Engineer: The target is OLC1v1028073C3, from Pentapetalae: MGANVSTWQEPNGSSLPPSQKKPQVIAFHSSAKWKVHFEALKQTSKLIVIDFTASWCGPCRYIEPAIYEFAAKYTDVEFVKIDVDELEDVAEEFGVQAMPTFILIKQGKQLDKIVGAKKEELQKKIEKHRV

The starting design is a nanobody: EVQLVESGGGLVQPGGSLTLSCAASGSTSRIKPYVWYRQAPGKKRELVAGITKGGNTFYMDSVKGRFTISRDNAKNSVYLQMNSLRAEDTAVYYCAAHLEKPPGSDEEKSYWGQGTLVTVSS

Folding the sequences together gives this model.
């Protein structure tokens, strides 16, 4: 999924209908905004799941519904989507060389990396590290 | 509209090397990544390697270290250097170009070449 969201800045939060209407998976379209957000999350104990994806990646499209399912289930986890064509510097910084790649981070430390559309493995790793 | 022409396929012995080329023509200014795919007889088409406009490269595991993708934006061309070829690399190789989406559109546009056959056989 290579959808470009023109703005990702948090809306006023309370104006959106509840349930699946708020972005449970945050897509970034600016490297600067990503870096500000990432630095802020380092100040928390929250697990971050970064989904490195591309619109031309079939397996990425296949697993995408599962990622939204996980985001709805694991509300204590921050789910982020980075398009490798759009944010090339971020993908390079994390050494992403295959898609999809999921990087699990807490307080700036990489805890796990899952390469490929491996739904069950990803879920197990999220459950392991969210605690 | 974008047109893609692959070349460089052929018959090669195991352990050999080939360089595939893909030349893009037409309205190429909005091309972001080039991607090589391959399809072996009776199998699904699979991603082999991709390269972004800025030069970041991506590979499937089975070709990493043996294949190198590169691009020349001035020539609107992409290349796949294939070394240490194996019988399982036998396939028709396709070049694809994916365009930057217009503002306010969900439409993805992709253009594909006709393919070039690579046969790895002793």
């Amino acid at each position: 999924m290579g959808a470009n969201v023109s703005t990702w800045q948090e809306p006023n939060g309370s104006s959106l209908p509840p349930s699946q209407k708020k972005p449970q998976v945050i897509a970034f379209h600016s490297s600067a905004k990503w870096k500000v957000h990432f630095e802020a999350l380092k100040q928390t104990s929250k697990l971050i799941v970064i989904d490195f994806t591309a619109s031309w990646c079939g397996p990425c499209r296949y697993i995408e519904p599962a990622i939204y399912e996980f985001a709805a289930k694991y509300t204590d986890v921050e789910f982020v989507k980075i398009d490798v064509d759009e944010l090339e510097d971020v993908a390079e910084e994390f050494g992403v060389q295959a898609m999809p790649t999921f990087i699990l981070i807490k307080q700036g430390k990489q805890l796990d990396k899952i390469v490929g559309a491996k739904k069950e493995e990803l879920q197990k790793k999220i459950e392991k590290h969210r605690v | 509209e974008v047109q893609l022409v692959e070349s460089g396929g052929g018959l090669v012995q195991p352990g050999g090397s080939l360089t595939l080329s893909c030349a893009a023509s037409g309205s190429t200014s909005r091309i972001k990544p080039y991607v090589w795919y391959r399809q072996a007889p009776g199998k699904k088409r699979e991603l082999v390697a991709g390269i972004t406009k800025g030069g970041n490269t991506f590979y499937m595991d089975s070709v990493k270290g043996r294949f190198t993708i590169s691009r020349d934006n001035a020539k609107n061309s992409v290349y796949l250097q294939m070394n240490s070829l194996r019988a399982e690399d036998t396939a028709v190789y396709y070049c694809a170009a994916h365009l930057e989406k217009p503002p306010g559109s969900d439409e993805e546009k992709s253009y594909w070449g006709q393919g070039t056959l690579v046969t790895v056989s002793s």

How does it sit?

Analyst: The structures and outcomes here are all computed predictions, not measurements. Numbering is sequential along each chain, not an antibody scheme.

The binder's Pro33, Val35, Leu47, Phe58 and His98 surround target Trp56, whose backbone hydrogen-bonds to binder Tyr37. In CDR2, Thr52, Gly54 and Asn56 hydrogen-bond to target Glu88, and Tyr59 pairs backbones with target Gln97. CDR3's Glu108 hydrogen-bonds to target Ser55.

Engineer: Binder Lys53 grazes target Glu88, while Phe58 lies against the target's Trp56, Val84 and Val96 to Met99 loop. Can I order K53Y/F58I without worrying about losing binding?

Analyst: No, predicted binding drops sharply, and no reliable pose emerges. Isoleucine may cover that patch less well than a ring, but either swap could be responsible.

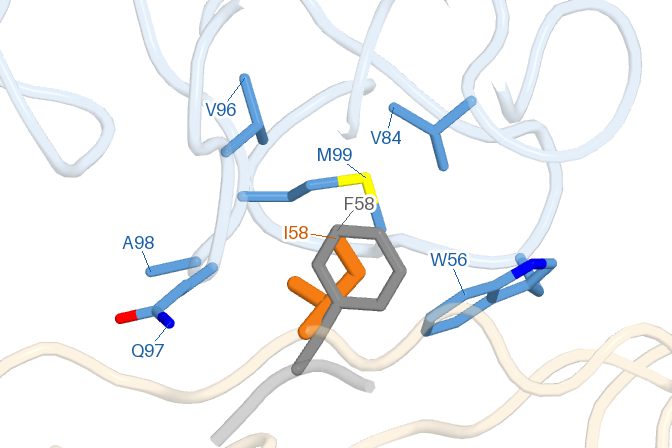
F58I, with the old side chain gray, the new one orange, and target Trp56, Val84 and Val96 to Met99 blue. These views use one predicted model apiece and draw its polar contacts as dashes; the discussion ignores those that don't recur across predictions.

Engineer: In CDR1, Lys32 only brushes target Asp85 and Glu86. Can the K32Y variant out-bind the running best?

Analyst: No, it is predicted to fall far short, with no clear placement. Positive charge near those acids may matter despite the light contact.

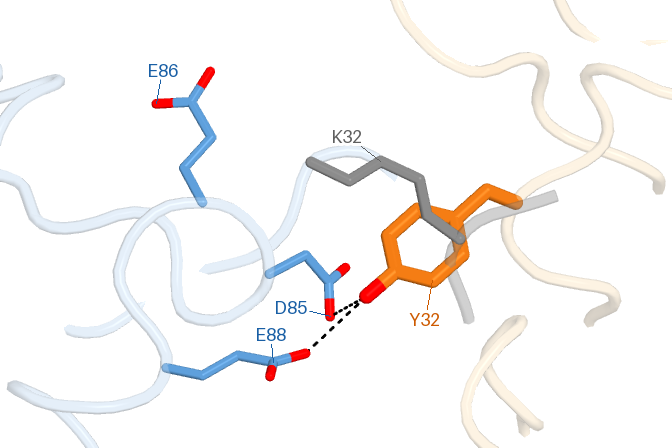
K32Y beside target Asp85, Glu86 and Glu88.

Engineer: Binder Gly54 bonds to target Glu88 through its backbone. What does G54H do to complex formation?

Analyst: Complex formation is predicted to be disfavoured, and the pose is uncertain. This turn may need glycine's small size or backbone freedom.

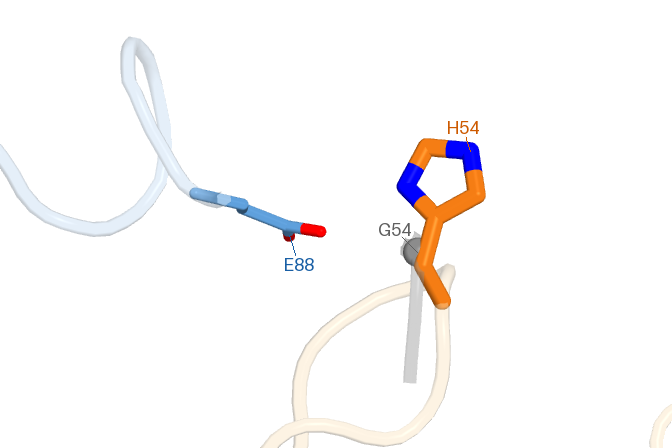
G54H beside target Glu88.

Engineer: CDR1's Pro33 rests against target Trp56 and Asp85. True or false: P33Y strengthens binding.

Analyst: False; predicted binding gets much weaker. There is no dependable pose, perhaps because tyrosine is too large for that space.

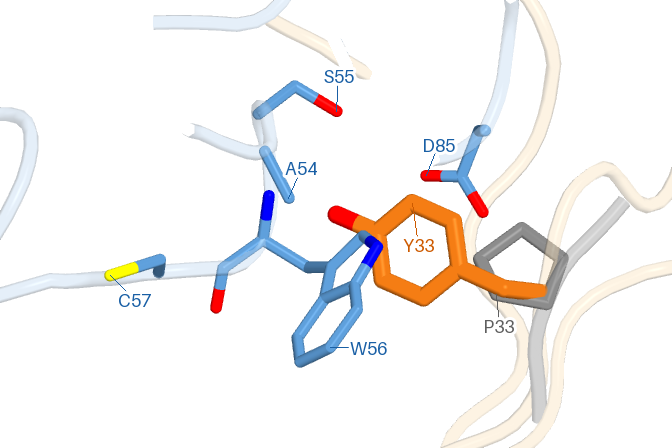
P33Y laid onto the earlier pose, near target Trp56 and Asp85.

Engineer: Binder Thr57 skims target Val96 and Gln97, and Phe58 covers the patch beside target Trp56. Is T57A/F58Y safe to order?

Analyst: Yes, binding is expected to improve, and this becomes the running best. Binder Tyr58 keeps the same partners, and Ala57 just brushes target Gln97. Binder Thr52 gains contact with target Val84, though Tyr59 loses its backbone bond. Tyrosine preserves the ring while adding a hydroxyl, which may suit this partly polar patch, but neither swap can be credited alone.

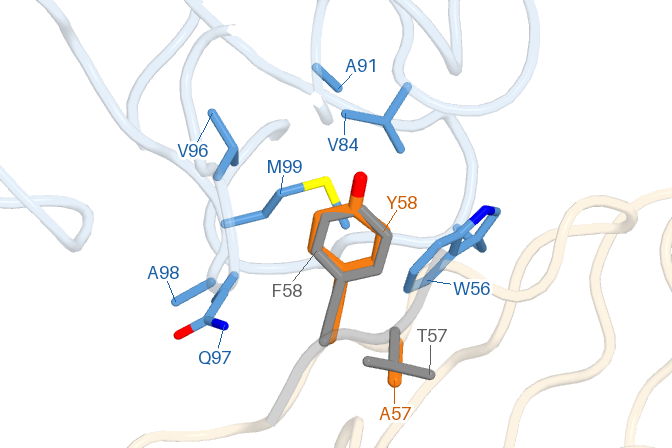
T57A/F58Y with target Trp56, Val84 and Val96 to Met99.

Engineer: Binder Asn56 hydrogen-bonds to the backbone of target Glu88. Can N56R beat the running best?

Analyst: No, modelled binding is far weaker, with no settled pose. Arginine might seem suited to an acidic surface, but is probably too long to keep that bond.

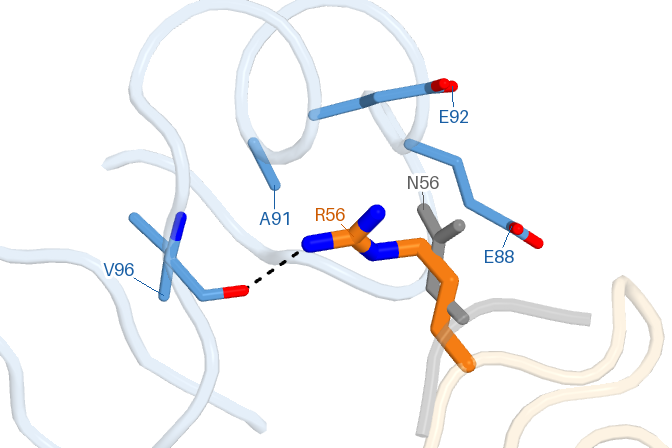
N56R near target Glu88, Ala91, Glu92 and Val96.

Engineer: Binder Pro33 meets target Trp56 and Asp85, and Ala57 hardly reaches target Gln97. What is the forecast for P33S/A57F?

Analyst: Complex formation is predicted to be about unchanged, so neither swap is kept. Binder Ser33 hydrogen-bonds to both of proline's partners and still lies against target Trp56, while Phe57 makes only glancing contact. Binder Lys32 gains a salt bridge to target Asp85, and Tyr59 regains its backbone bond. These additions may merely offset lost rigidity and the cost of shedding water.

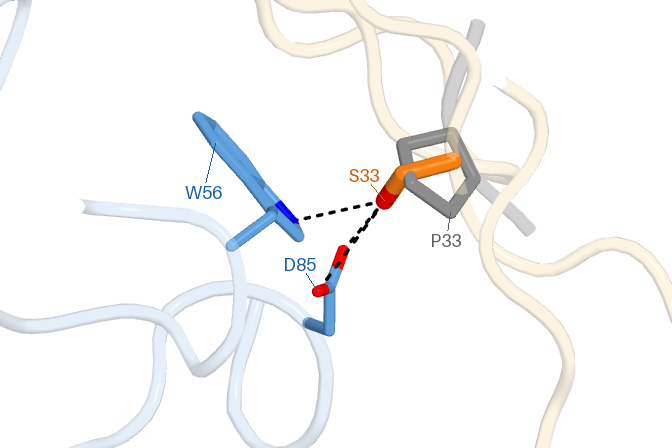
P33S beside target Trp56 and Asp85.

Engineer: Binder Tyr58 spans target Trp56, Val84 and Val96 to Met99. True or false: Y58N strengthens binding.

Analyst: False; computed binding weakens greatly, and the placement is unreliable. A small amide probably cannot replace the ring's broad packing surface.

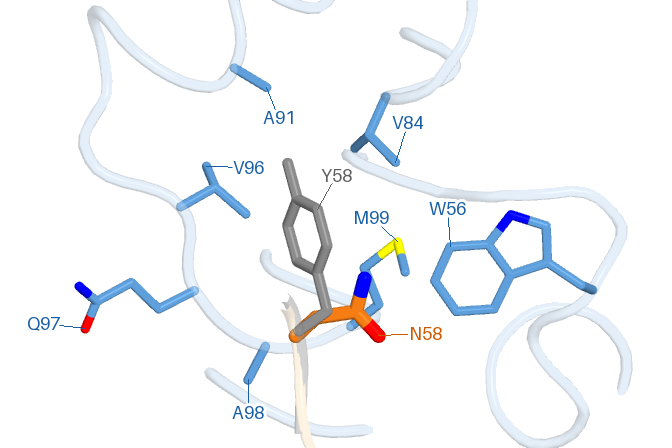
Y58N laid onto the earlier pose, near target Trp56, Val84 and Met99.

Engineer: G54A/Y58W changes that same ring and the binder glycine bonded to target Glu88. Can I order it without losing binding?

Analyst: No, a large drop is predicted, without a convincing pose. Tryptophan may be too bulky, alanine may strain the turn, or both.

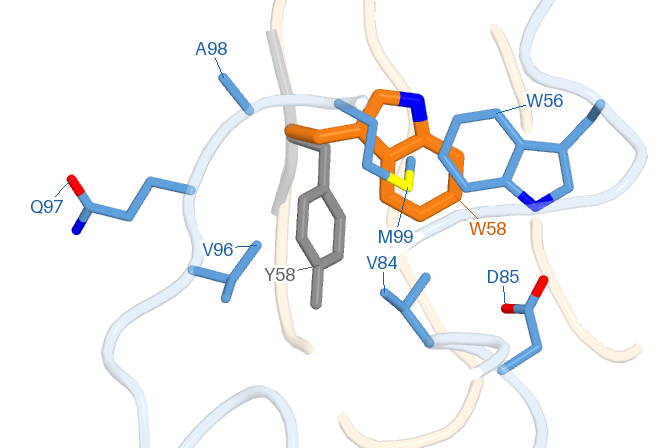
Y58W laid onto the earlier pose, near target Trp56, Val84 and Gln97.

Engineer: Binder Thr52 contacts target Val84 and Asp85 and, like binder Asn56, hydrogen-bonds to target Glu88. Can T52I/N56H out-bind the running best?

Analyst: No, it falls far short in the predictions, and its pose is unresolved. Isoleucine lacks threonine's hydroxyl, and histidine may not match asparagine's geometry, so both bonds are at risk.

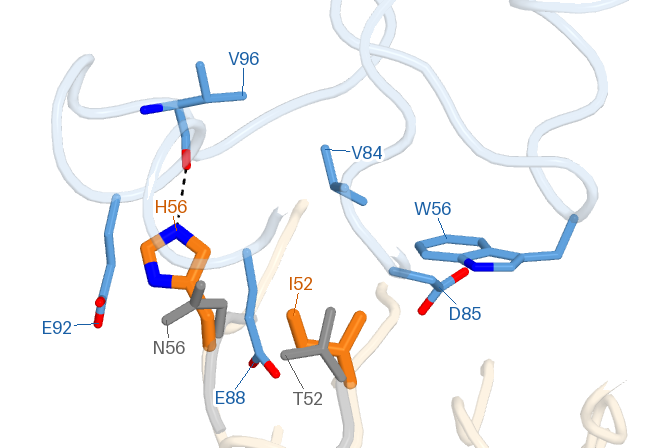
T52I/N56H near target Val84, Asp85 and Glu88.

Engineer: In CDR3, His98 leans on target Trp56. How does H98Y affect complex formation?

Analyst: It is predicted to be favoured, and the swap is carried forward. Binder Tyr98 still meets target Trp56, and the backbone bond between binder Tyr59 and target Gln97 returns. The larger ring plausibly fits better against the tryptophan.

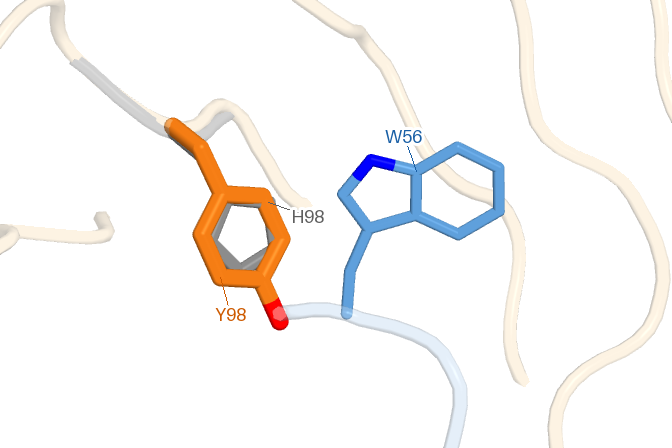
H98Y beside target Trp56.

Engineer: Back to binder Thr52 and Asn56, both bonded to target Glu88. True or false: T52Y/N56H strengthens binding.

Analyst: False; binding is expected to be much weaker, and no trustworthy pose appears. Tyrosine may crowd threonine's niche, though the histidine could also be to blame.

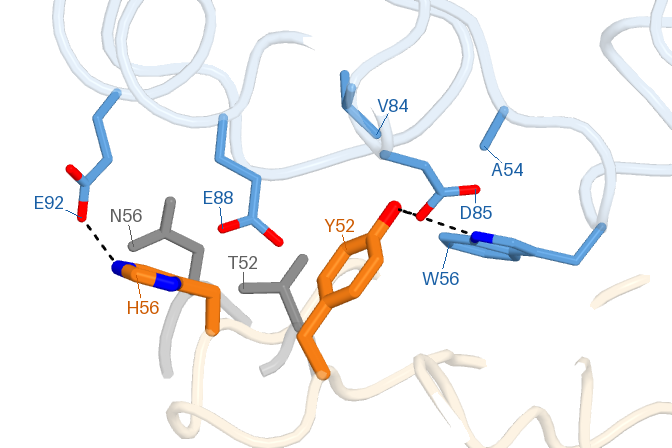
T52Y/N56H near target Val84, Asp85, Glu88 and Glu92.

Engineer: Binder Tyr59 pairs its backbone with that of target Gln97. Can I safely order Y59I?

Analyst: Yes, predicted binding improves, making this the running best. Binder Ile59 keeps the pairing, while Lys32 loses a hydrogen bond to the backbone of target Asp85. The contacts don't explain the gain, though isoleucine's preference for extended backbones might help.

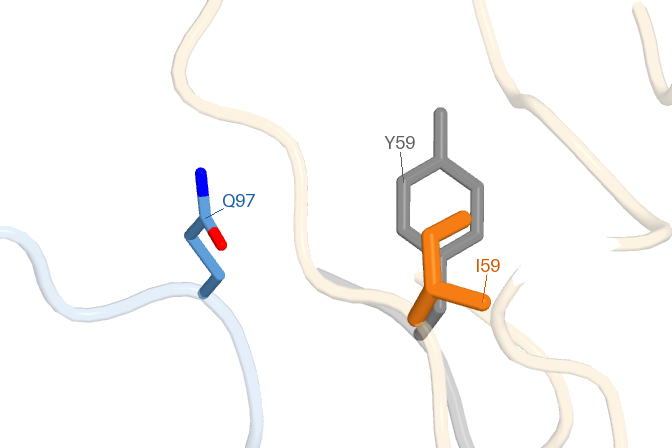
Y59I beside target Gln97.

Engineer: Binder Asn56 holds the backbone of target Glu88, and Tyr58 covers the patch by target Trp56. Can N56D/Y58E outdo the running best?

Analyst: No, its computed binding is far poorer, with no clear pose. The pair removes a ring and a hydrogen-bond donor, and the target's acids probably repel the added negative charges.

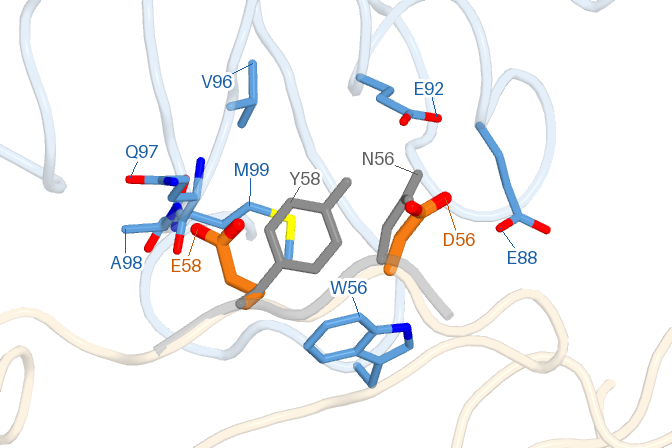
N56D/Y58E laid onto the earlier pose, near target Trp56, Glu88 and Glu92.

Engineer: Binder Pro33 sits against target Trp56 and Asp85, and Lys53 lightly touches target Glu88. What is predicted for P33R/K53R?

Analyst: Complex formation is predicted to be strongly disfavoured, and the placement is doubtful. Crowding at binder position 33 would fit the tyrosine and serine variants, but K53R may contribute.

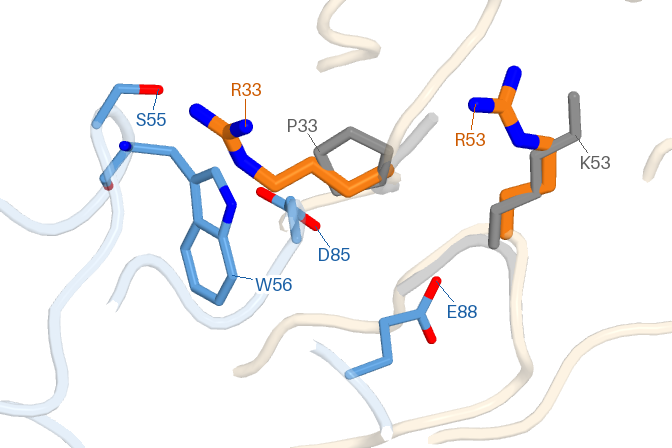
P33R/K53R laid onto the earlier pose, near target Trp56, Asp85 and Glu88.

Engineer: Binder Thr52 nestles among target Val84, Asp85 and Glu88. True or false: T52K strengthens binding.

Analyst: False; modelled binding falls steeply, leaving no credible pose. Despite lysine's complementary charge, the site seems to prefer a short hydroxyl side chain, consistent with the other swaps there.

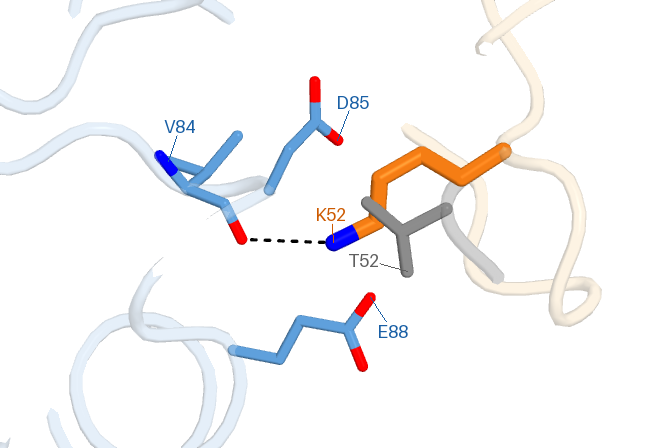
T52K with target Val84, Asp85 and Glu88.

Engineer: CDR2's Gly50 scarcely contacts target Trp56. Can I order G50V without worry?

Analyst: No, binding is predicted to drop a long way. Binder Val50 does press against target Trp56, but binder Leu47 loses contact with target Cys57, Thr52 with target Val84, and Asn56 its bond to target Glu88. The added bulk probably nudges the binder out of position.

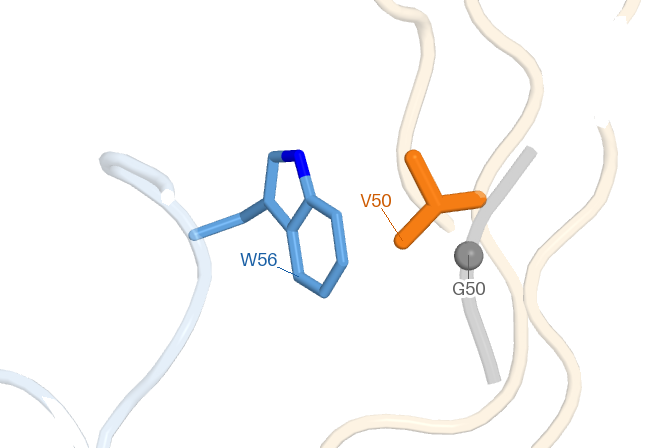
G50V beside target Trp56.

Engineer: Which design comes out best overall?

Analyst: The one carrying T57A/F58Y/Y59I/H98Y, which has a confidently modelled interface and far better predicted binding than the start: EVQLVESGGGLVQPGGSLTLSCAASGSTSRIKPYVWYRQAPGKKRELVAGITKGGNAYIMDSVKGRFTISRDNAKNSVYLQMNSLRAEDTAVYYCAAYLEKPPGSDEEKSYWGQGTLVTVSS

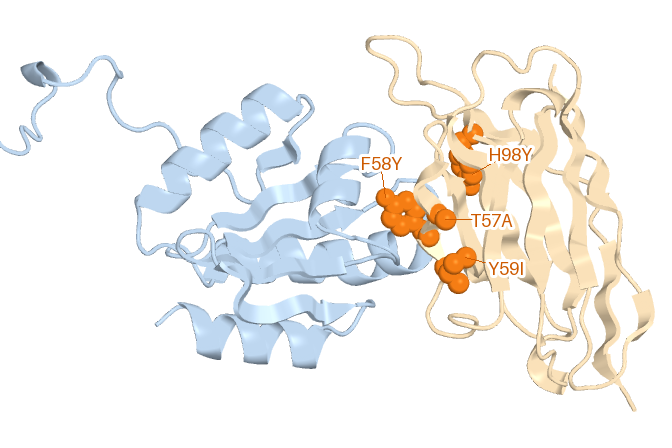
The final complex, with the target pale blue, the binder pale orange, and side chains that differ from the start as orange spheres.

Engineer: So what does this target want from a binder?

Analyst: The predictions favour enclosing target Trp56 with the binder's compact Pro33 and Val35, aliphatic Leu47, and aromatic Tyr58 and Tyr98, with Gly50 leaving room. Binder Tyr37 and Glu108 add hydrogen bonds alongside. For target Glu88, they favour the binder's short polar Thr52 and Asn56, plus glycine at 54. Binder position 59 holds target Gln97 through its backbone, with isoleucine preferred to tyrosine, and binder Lys32 seems worth keeping near the target's acids.

They argue against bulk at binder positions 33, 50, 52, 54 and 56, even with an attractive charge, and against straying from a phenylalanine-sized or tyrosine-sized ring at 58.